Substitutions in a nanobody directed at a PilZ domain-containing protein

The target was a PilZ domain-containing protein, or possibly one domain of it, from a Candidatus Aminicenantes bacterium. The binding site combined strand residues, a short stretch of helix and neighboring loops, and was largely nonpolar with some polar and charged side chains. The binder was a 119-residue nanobody. All structures and outcomes below were computed rather than measured, and real binding may differ.

Target sequence: MNYDKEFNDLPRMIAGDRVFNLPLPTLVEGETPDGQSFQEKTVLNYISHQGAVFQLKSPVTIGTRLRLAIDLPKALAEDKNLKLIIRGQVILVERLVNRKNRQRVTMRFESKYFIKEKV

Starting nanobody sequence: QVQLQESGGGLVQSGGSLRLSCAASRNFFIILAMGWYRQAPGNQRELVASITASGSTNYVDSVKGRFTISRDIAENTVYLQMNSLNPEDTAVYYCKGLFLGRIGLSPYWGKGTQVTVSS

Backbone model:
Amino acid sequence: MNYDKEFNDLPRMIAGDRVFNLPLPTLVEGETPDGQSFQEKTVLNYISHQGAVFQLKSPVTIGTRLRLAIDLPKALAEDKNLKLIIRGQVILVERLVNRKNRQRVTMRFESKYFIKEKV
Amino acid sequence: QVQLQESGGGLVQSGGSLRLSCAASRNFFIILAMGWYRQAPGNQRELVASITASGSTNYVDSVKGRFTISRDIAENTVYLQMNSLNPEDTAVYYCKGLFLGRIGLSPYWGKGTQVTVSS
């Protein structure tokens, strides 16, 4: 199966009505096109093993590398505060019609990741 | 989507050893954590040992020093080495995995394997 094709179609499938997961608070780190570093808290709209969809106020473009620190729910994480740390590249940016300075960002994950326990 | 296959259970004399294995059947997901739970008749299912994708381990006090959890990343397999078994260790042992898959975060449970320790 061609994962790149299926993932590239993902934003249209999600825009059709569904939120599949509990809210996942996430810290997003990256650089704007002008080279300014940012850290922004958000909540993921969608996540899979291939990538994530979320809203950002910070400007990004296709190809921007981002780092996510995703808070995992305690109910799923052995009663520990676990974070999934994963990097990836932006593959789609969509302006939100009813919200100025907000974009819906689709990011494809790189293969490396790790789990960090919050102290 | 994900199937967990336990093996290695059985009947053993007090003081003996067993090694449990749990293999995940598909590779289209991110493994966040895996572990072992057990349930004796009339009791609640309890955590025995867990290991995160980054190698952090956790054990219930009653098995520390006797049981060792380990992971073969290449084979998507988790092991539980159980030494110095006693009759109070008799239970059905369940493998649990926390995975990020095609449709999000999900825990998965194995079918369980019986461990019986005779006096």
């Amino acid at each position: 199966m061609n994962y790149d094709k299926e993932f590239n179609d993902l934003p249209r499938m999600i825009a059709g009505d569904r939120v599949f997961n509990l809210p996942l608070p996430t810290l997003v780190e990256g650089e704007t096109p002008d080279g300014q570093s940012f850290q922004e808290k958000t909540v993921l709209n969608y996540i899979s093993h291939q990538g994530a969809v979320f809203q950002l106020k910070s400007p990004v473009t296709i190809g921007t590398r981002l780092r996510l620190a995703i808070d995992l729910p305690k109910a799923l994480a052995e009663d520990k505060n676990l974070k999934l740390i994963i990097r990836g590249q932006v593959i789609l940016v969509e302006r939100l019609v009813n919200r100025k300075n907000r974009q819906r960002v689709t990011m494809r994950f790189e293969s490396k990741y790790f789990i960090k326990e919050k102290v | 989507q994900v199937q967990l296959q336990e093996s290695g259970g059985g009947l053993v004399q007090s003081g003996g050893s067993l090694r449990l294995s749990c293999a995940a059947s598909r590779n289209f997901f991110i493994i966040l954590a895996m572990g072992w739970y057990r349930q004796a008749p009339g009791n609640q299912r309890e955590l025995v040992a867990s290991i995160t994708a980054s190698g952090s381990t956790n054990y219930v006090d009653s098995v520390k020093g006797r049981f060792t959890i380990s992971r073969d990343i290449a084979e998507n397999t988790v092991y539980l080495q159980m030494n110095s078994l006693n009759p109070e260790d008799t239970a059905v042992y369940y493998c649990k995995g926390l995975f990020l898959g095609r449709i999000g975060l999900s825990p998965y449970w194995g079918k369980g394997t019986q461990v019986t320790v005779s006096s």

Residues were numbered sequentially along each chain, not by an antibody scheme. Initially, the nanobody's CDR3 ran along target Y46 to H49 and reached L24, L72, P73 and L76. CDR1 and CDR2 gathered around target Y113 and I115, and framework Y37 hydrogen-bonded to target E78. Each mutant was made from, and compared with, the baseline, meaning the best design up to that point.

Mutant 1. L100N in CDR3 greatly reduced predicted binding. The leucine had rested against target I47, S48 and H49, whereas the mutant could not be placed on the target with confidence. Asparagine is similar in size but polar, which suggested that this spot needed a nonpolar side chain.

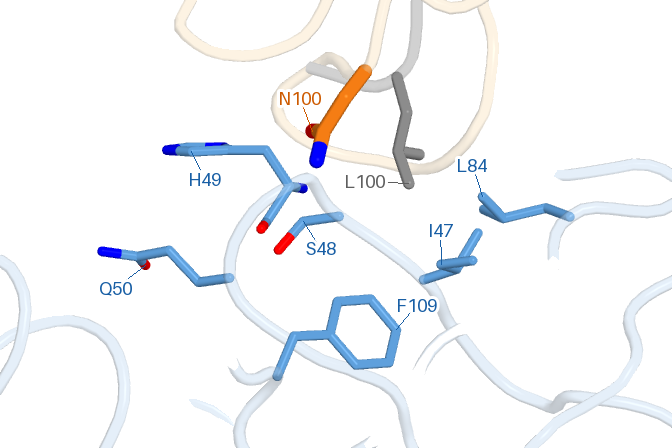
L100N laid onto the baseline pose near target I47, S48 and H49, with the old side chain gray, the new one orange and target residues blue. In every panel, a dashed line is a polar contact in that particular model; the discussion ignores those that don't recur across predictions.

Mutant 2. With R102L in CDR3, the nanobody was predicted to bind much worse. The arginine had made a backbone hydrogen bond to target Y46, and no reliable pose emerged without it. Leucine has the same backbone groups, so that bond alone did not explain the loss.

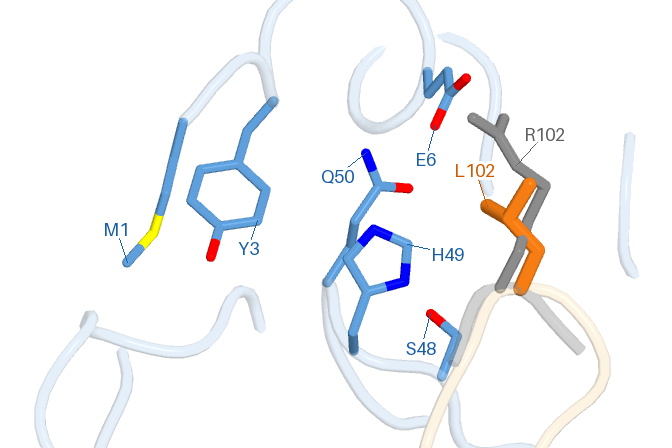
R102L with target Y3, E6, S48 and H49.

Mutant 3. L32V in CDR1 left predicted binding essentially unchanged. The shorter valine kept target L72 and I115 but no longer reached L84, while binder A53 gained contact with I115. This nonpolar patch apparently tolerated a smaller aliphatic residue. The baseline kept L32.

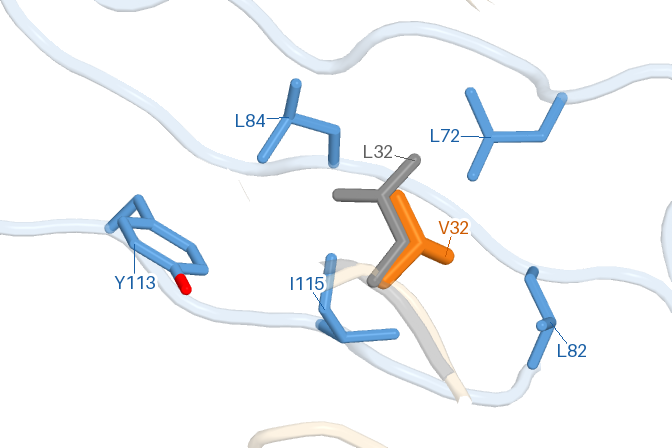
L32V with target L72, L84 and I115.

Mutant 4. R102Y was disfavored by the calculation. The tyrosine lay against target H49, and the backbone hydrogen bond to Y46 disappeared. Both replacements of R102 removed a flexible, positively charged side chain, which may have helped to position the loop or complemented the nearby target E6.

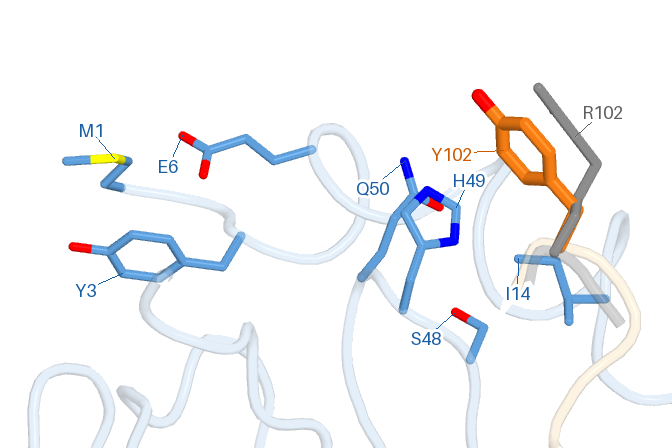
R102Y with target Y3, E6, S48 and H49.

Mutant 5. L105I in CDR3 improved predicted binding. Isoleucine retained target L24 and P73 but gave up L72 and L76. Binder A33 and K96 now met L76, P107 left it, and G104 formed a backbone-to-backbone hydrogen bond with target I47. Since residue 105 itself touched less of the target, its branch close to the backbone may have helped by reseating the loop. This mutant became the baseline.

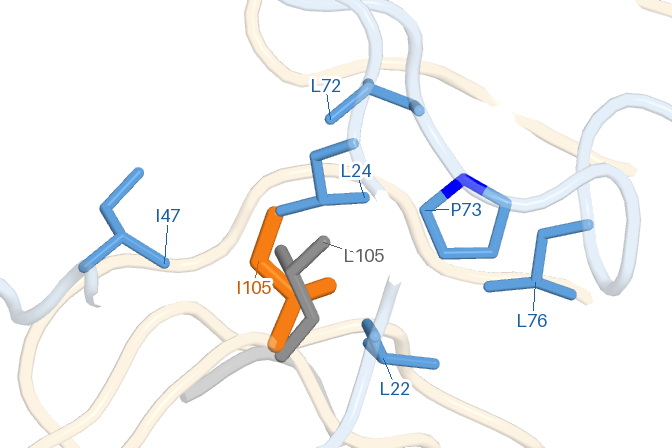
L105I with target L24, I47, L72, P73 and L76.

Mutant 6. G101A and G104M, introduced together in CDR3, were computed to be highly unfavorable. The glycines had paired through their backbones with target H49 and I47, respectively, and the mutant had no dependable pose. Added side chains could have crowded this close approach, but the two effects could not be separated.

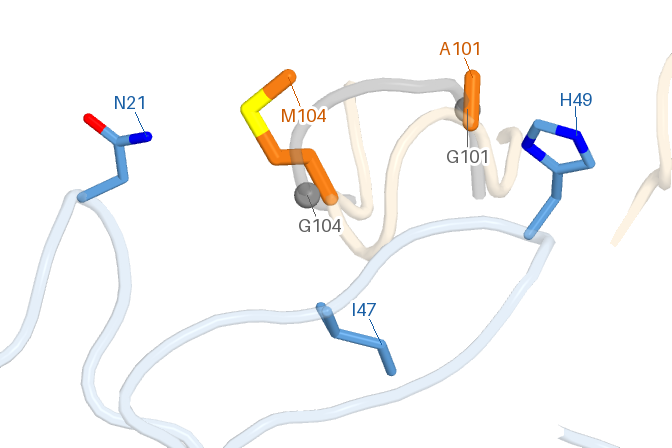
G101A and G104M laid onto the baseline pose near target N21, I47 and H49.

Mutant 7. After S54Y in CDR2, predicted binding was weaker. Serine had touched target I115 and hydrogen-bonded to its backbone. Tyrosine bonded to the backbone of Y113 instead and lay against F114 and I115. The extra surface did not compensate, perhaps because a short hydroxyl side chain suited the edge of this strand better.

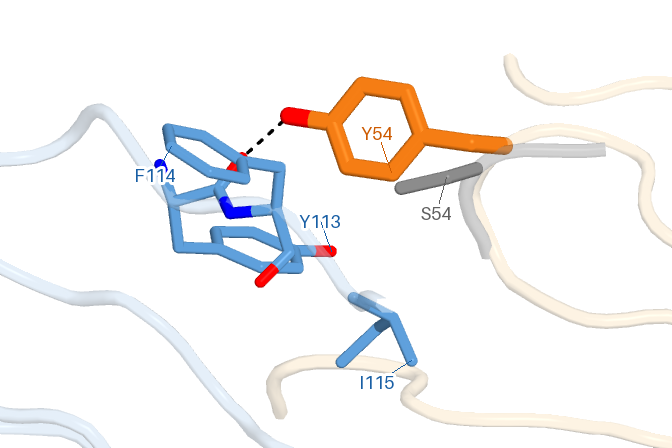
S54Y with target Y113, F114 and I115.

Mutant 8. I30S in CDR1 made no appreciable difference to predicted binding. Serine stayed against target Y113 but lost H49, and binder L32 picked up contact with Y113. The isoleucine therefore seemed to have contributed little that could not be replaced. The baseline was retained.

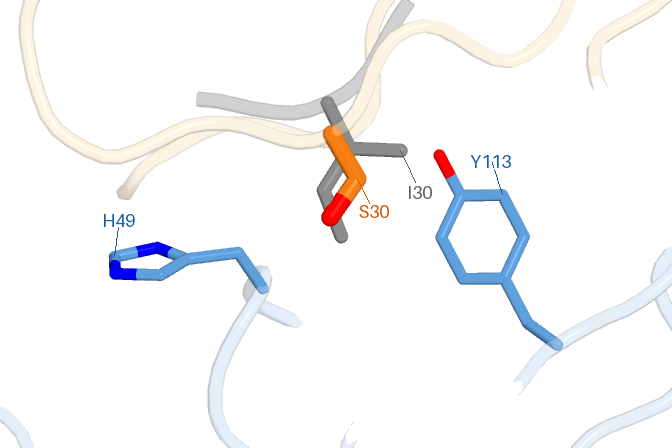
I30S with target H49 and Y113.

Mutant 9. The I30M mutant was predicted to bind better. Methionine kept target H49 and Y113 and also reached L84 and I86, so its long, flexible chain probably filled nonpolar space that isoleucine had missed. Binder P107 returned to target L76 as A33 and K96 left it, and I105 lost target P73. M30 was carried forward.

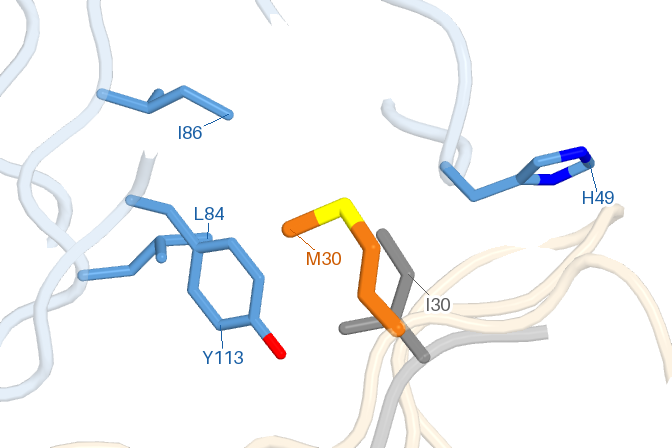
I30M with target H49, L84, I86 and Y113.

Mutant 10. G101S was strongly disfavored by the calculation. The backbone hydrogen bonds to target H49 vanished, serine found no stable partner, and the pose shifted. Binder M30 lost target L84, I31 lost its bond to Y113, and Y37 exchanged E78 for the backbone of L76. New contacts from binder K96 to target A75 and L76 evidently did not offset this disruption.

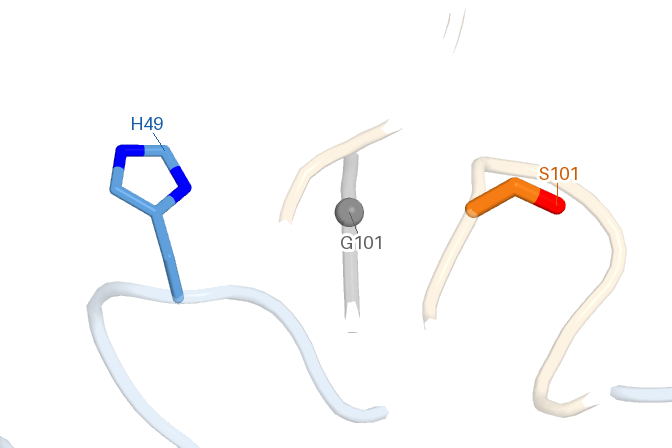
G101S with target H49.

Mutant 11. Predicted binding fell sharply with M30E. Glutamate touched and hydrogen-bonded to target Y113 but abandoned H49, L84 and I86. Binder contacts around target A75 and L76 also rearranged, and Y37 lost its bond to E78. Although nearly as long as methionine, a charged side chain was presumably too costly to bury against leucine and isoleucine.

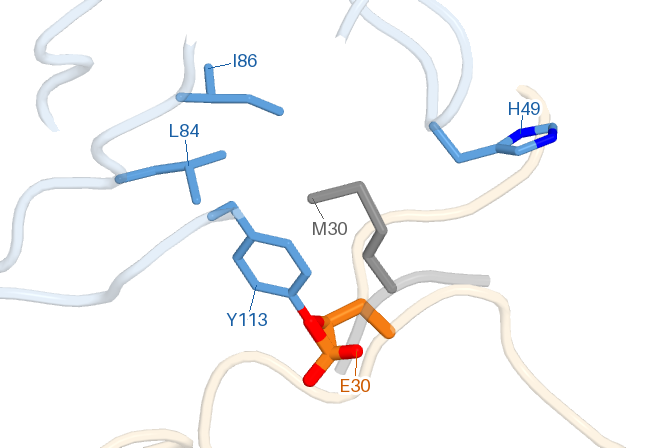
M30E with target H49, L84, I86 and Y113.

Mutant 12. G104R made predicted binding much weaker. The glycine backbone had bonded to that of target I47, and with arginine the calculation settled on no credible arrangement. As in mutant 6, a long side chain may have found no room where the loop passed close to the target strand.

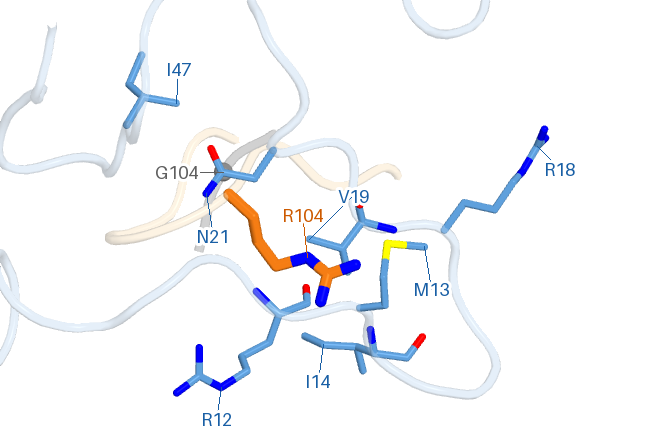
G104R laid onto the baseline pose near target R18, V19, N21 and I47.

Mutant 13. A33L in CDR1 was favored by the calculation. Alanine had made no lasting contact in the baseline, whereas leucine reached target E78. Binder S50 gained a hydrogen bond to E78, and K96 gained one to the backbone of target L76. Leucine probably lay along the nonpolar stem of the glutamate, leaving its carboxylate free for polar partners. The baseline now included L33.

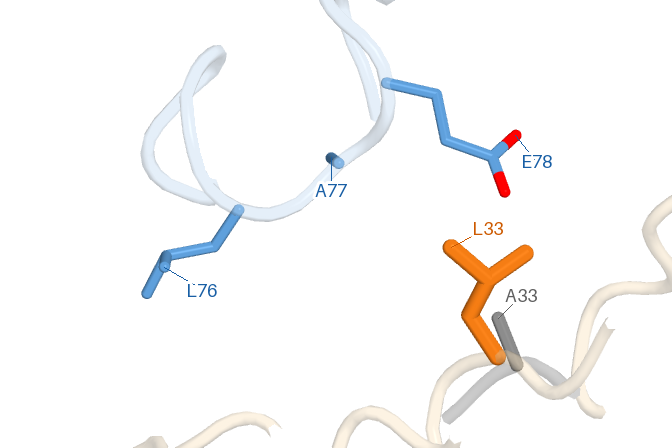
A33L with target L76, A77 and E78.

Mutant 14. M30A reduced predicted binding. Alanine retained only target Y113, losing H49, L84 and I86. Binder L32 gained Y113, but K96 lost its bond to target L76 and I105 lost L24. The result supported the inference that methionine's advantage lay in its nonpolar reach.

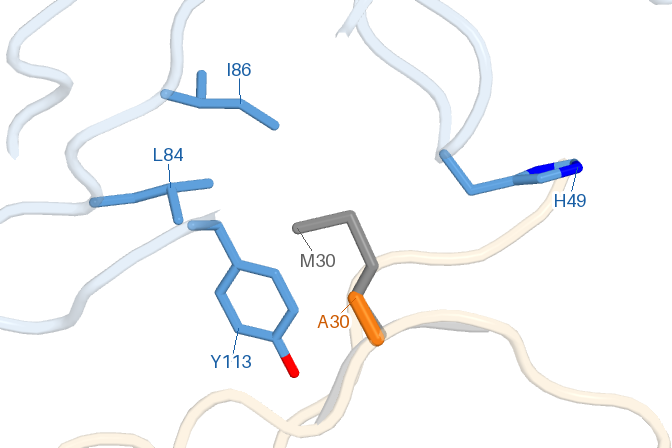
M30A with target H49, L84, I86 and Y113.

Mutant 15. F28S in CDR1 combined with G101D in CDR3 gave stronger predicted binding. F28 had touched target Y3 and made a backbone hydrogen bond to H49, which S28 merely grazed. D101 preserved the glycine's backbone bonds to H49. Binder N58 lost target K80, and G104 lost its bond to I47. These contacts did not explain the gain, and neither substitution could be credited alone, but position 101 evidently did not require glycine. Both were carried forward.

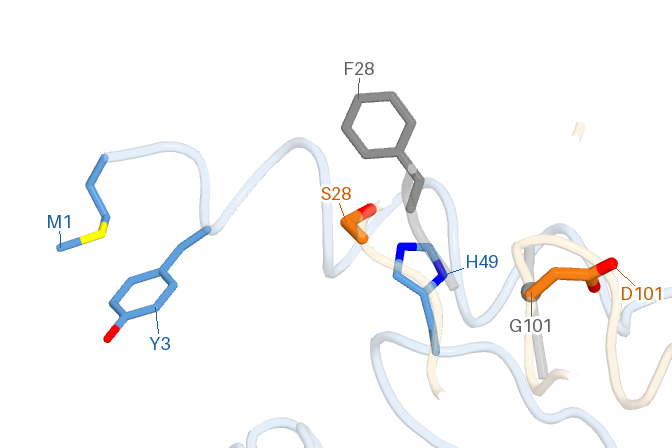
F28S and G101D with target M1, Y3 and H49.

Mutant 16. L100Q was computed to be very unfavorable. Leucine had still been covering target I47, S48 and H49, and the glutamine mutant yielded no trustworthy pose. A longer amide thus fared like asparagine, again pointing to a need for nonpolar character.

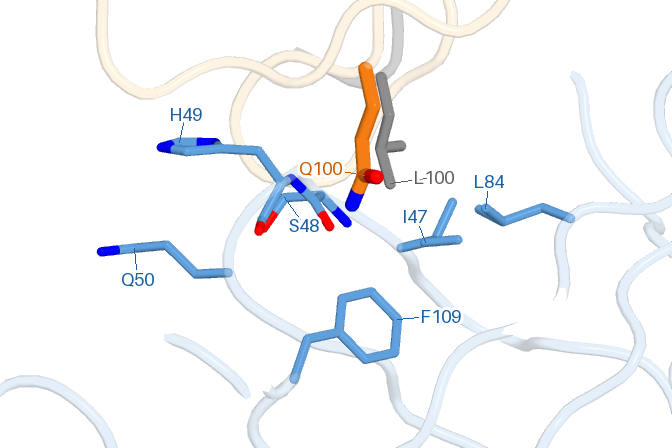
L100Q laid onto the baseline pose near target I47, S48 and H49.

Mutant 17. With D101Y, the nanobody was predicted to bind worse. Tyrosine leaned on target H49 but lost the backbone hydrogen bonds to it, while binder F29 lost H49 and I105 lost target L24. As with serine, the decline accompanied loss of this backbone pairing, although why aspartate had preserved it was unclear.

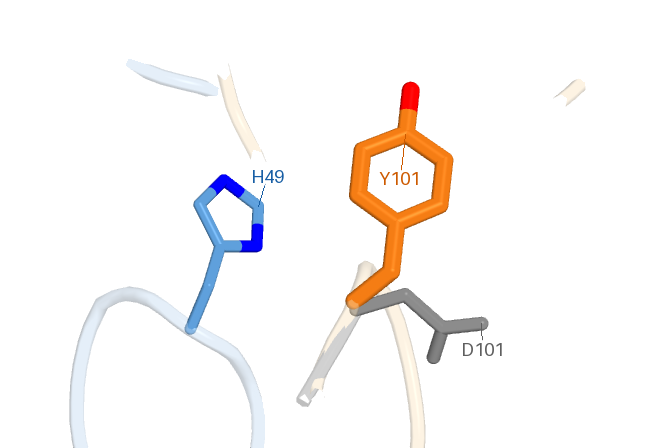
D101Y with target H49.

The best design overall was mutant 15, carrying F28S, I30M, A33L, G101D and L105I. It was predicted to bind far better than the starting nanobody, and its interface was modelled with confidence.

Final nanobody sequence: QVQLQESGGGLVQSGGSLRLSCAASRNSFMILLMGWYRQAPGNQRELVASITASGSTNYVDSVKGRFTISRDIAENTVYLQMNSLNPEDTAVYYCKGLFLDRIGISPYWGKGTQVTVSS

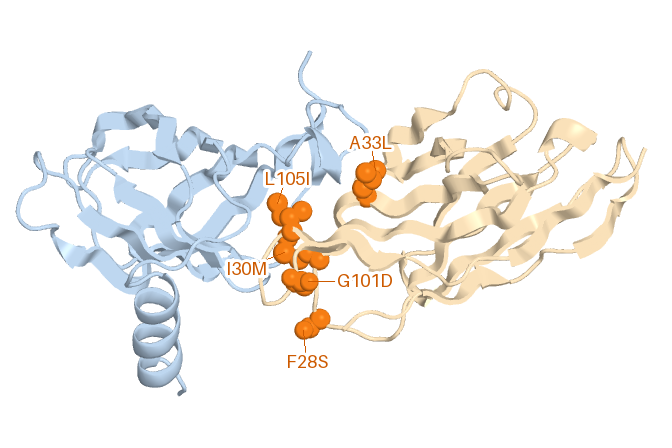
The final complex, with the target pale blue, the binder pale orange and side chains that differ from the start shown as orange spheres.

Taken together, the predictions favored a CDR3 held closely along target Y46 to H49. Binder position 100 needed a nonpolar side chain, with leucine far preferable to either amide, and arginine at 102 outperformed leucine and tyrosine. Position 101 did best with residues that preserved backbone bonding to H49, namely glycine or aspartate (tested alongside S28), rather than serine or tyrosine. Glycine was favored at 104, where long side chains appeared best avoided, and isoleucine was preferred to leucine at 105, beside target L24.

In CDR1, the predictions favored a long, nonpolar residue at 30 that reached target L84 and I86, and disfavored shortening it or, especially, making it acidic. Position 32 accepted leucine or valine against target L72 and I115. Leucine was favored at 33 against target E78, which in the final model also hydrogen-bonded to binder S50 and N58. In CDR2, a small serine at 54 bonding to the backbone of target I115 was preferred to a bulky tyrosine.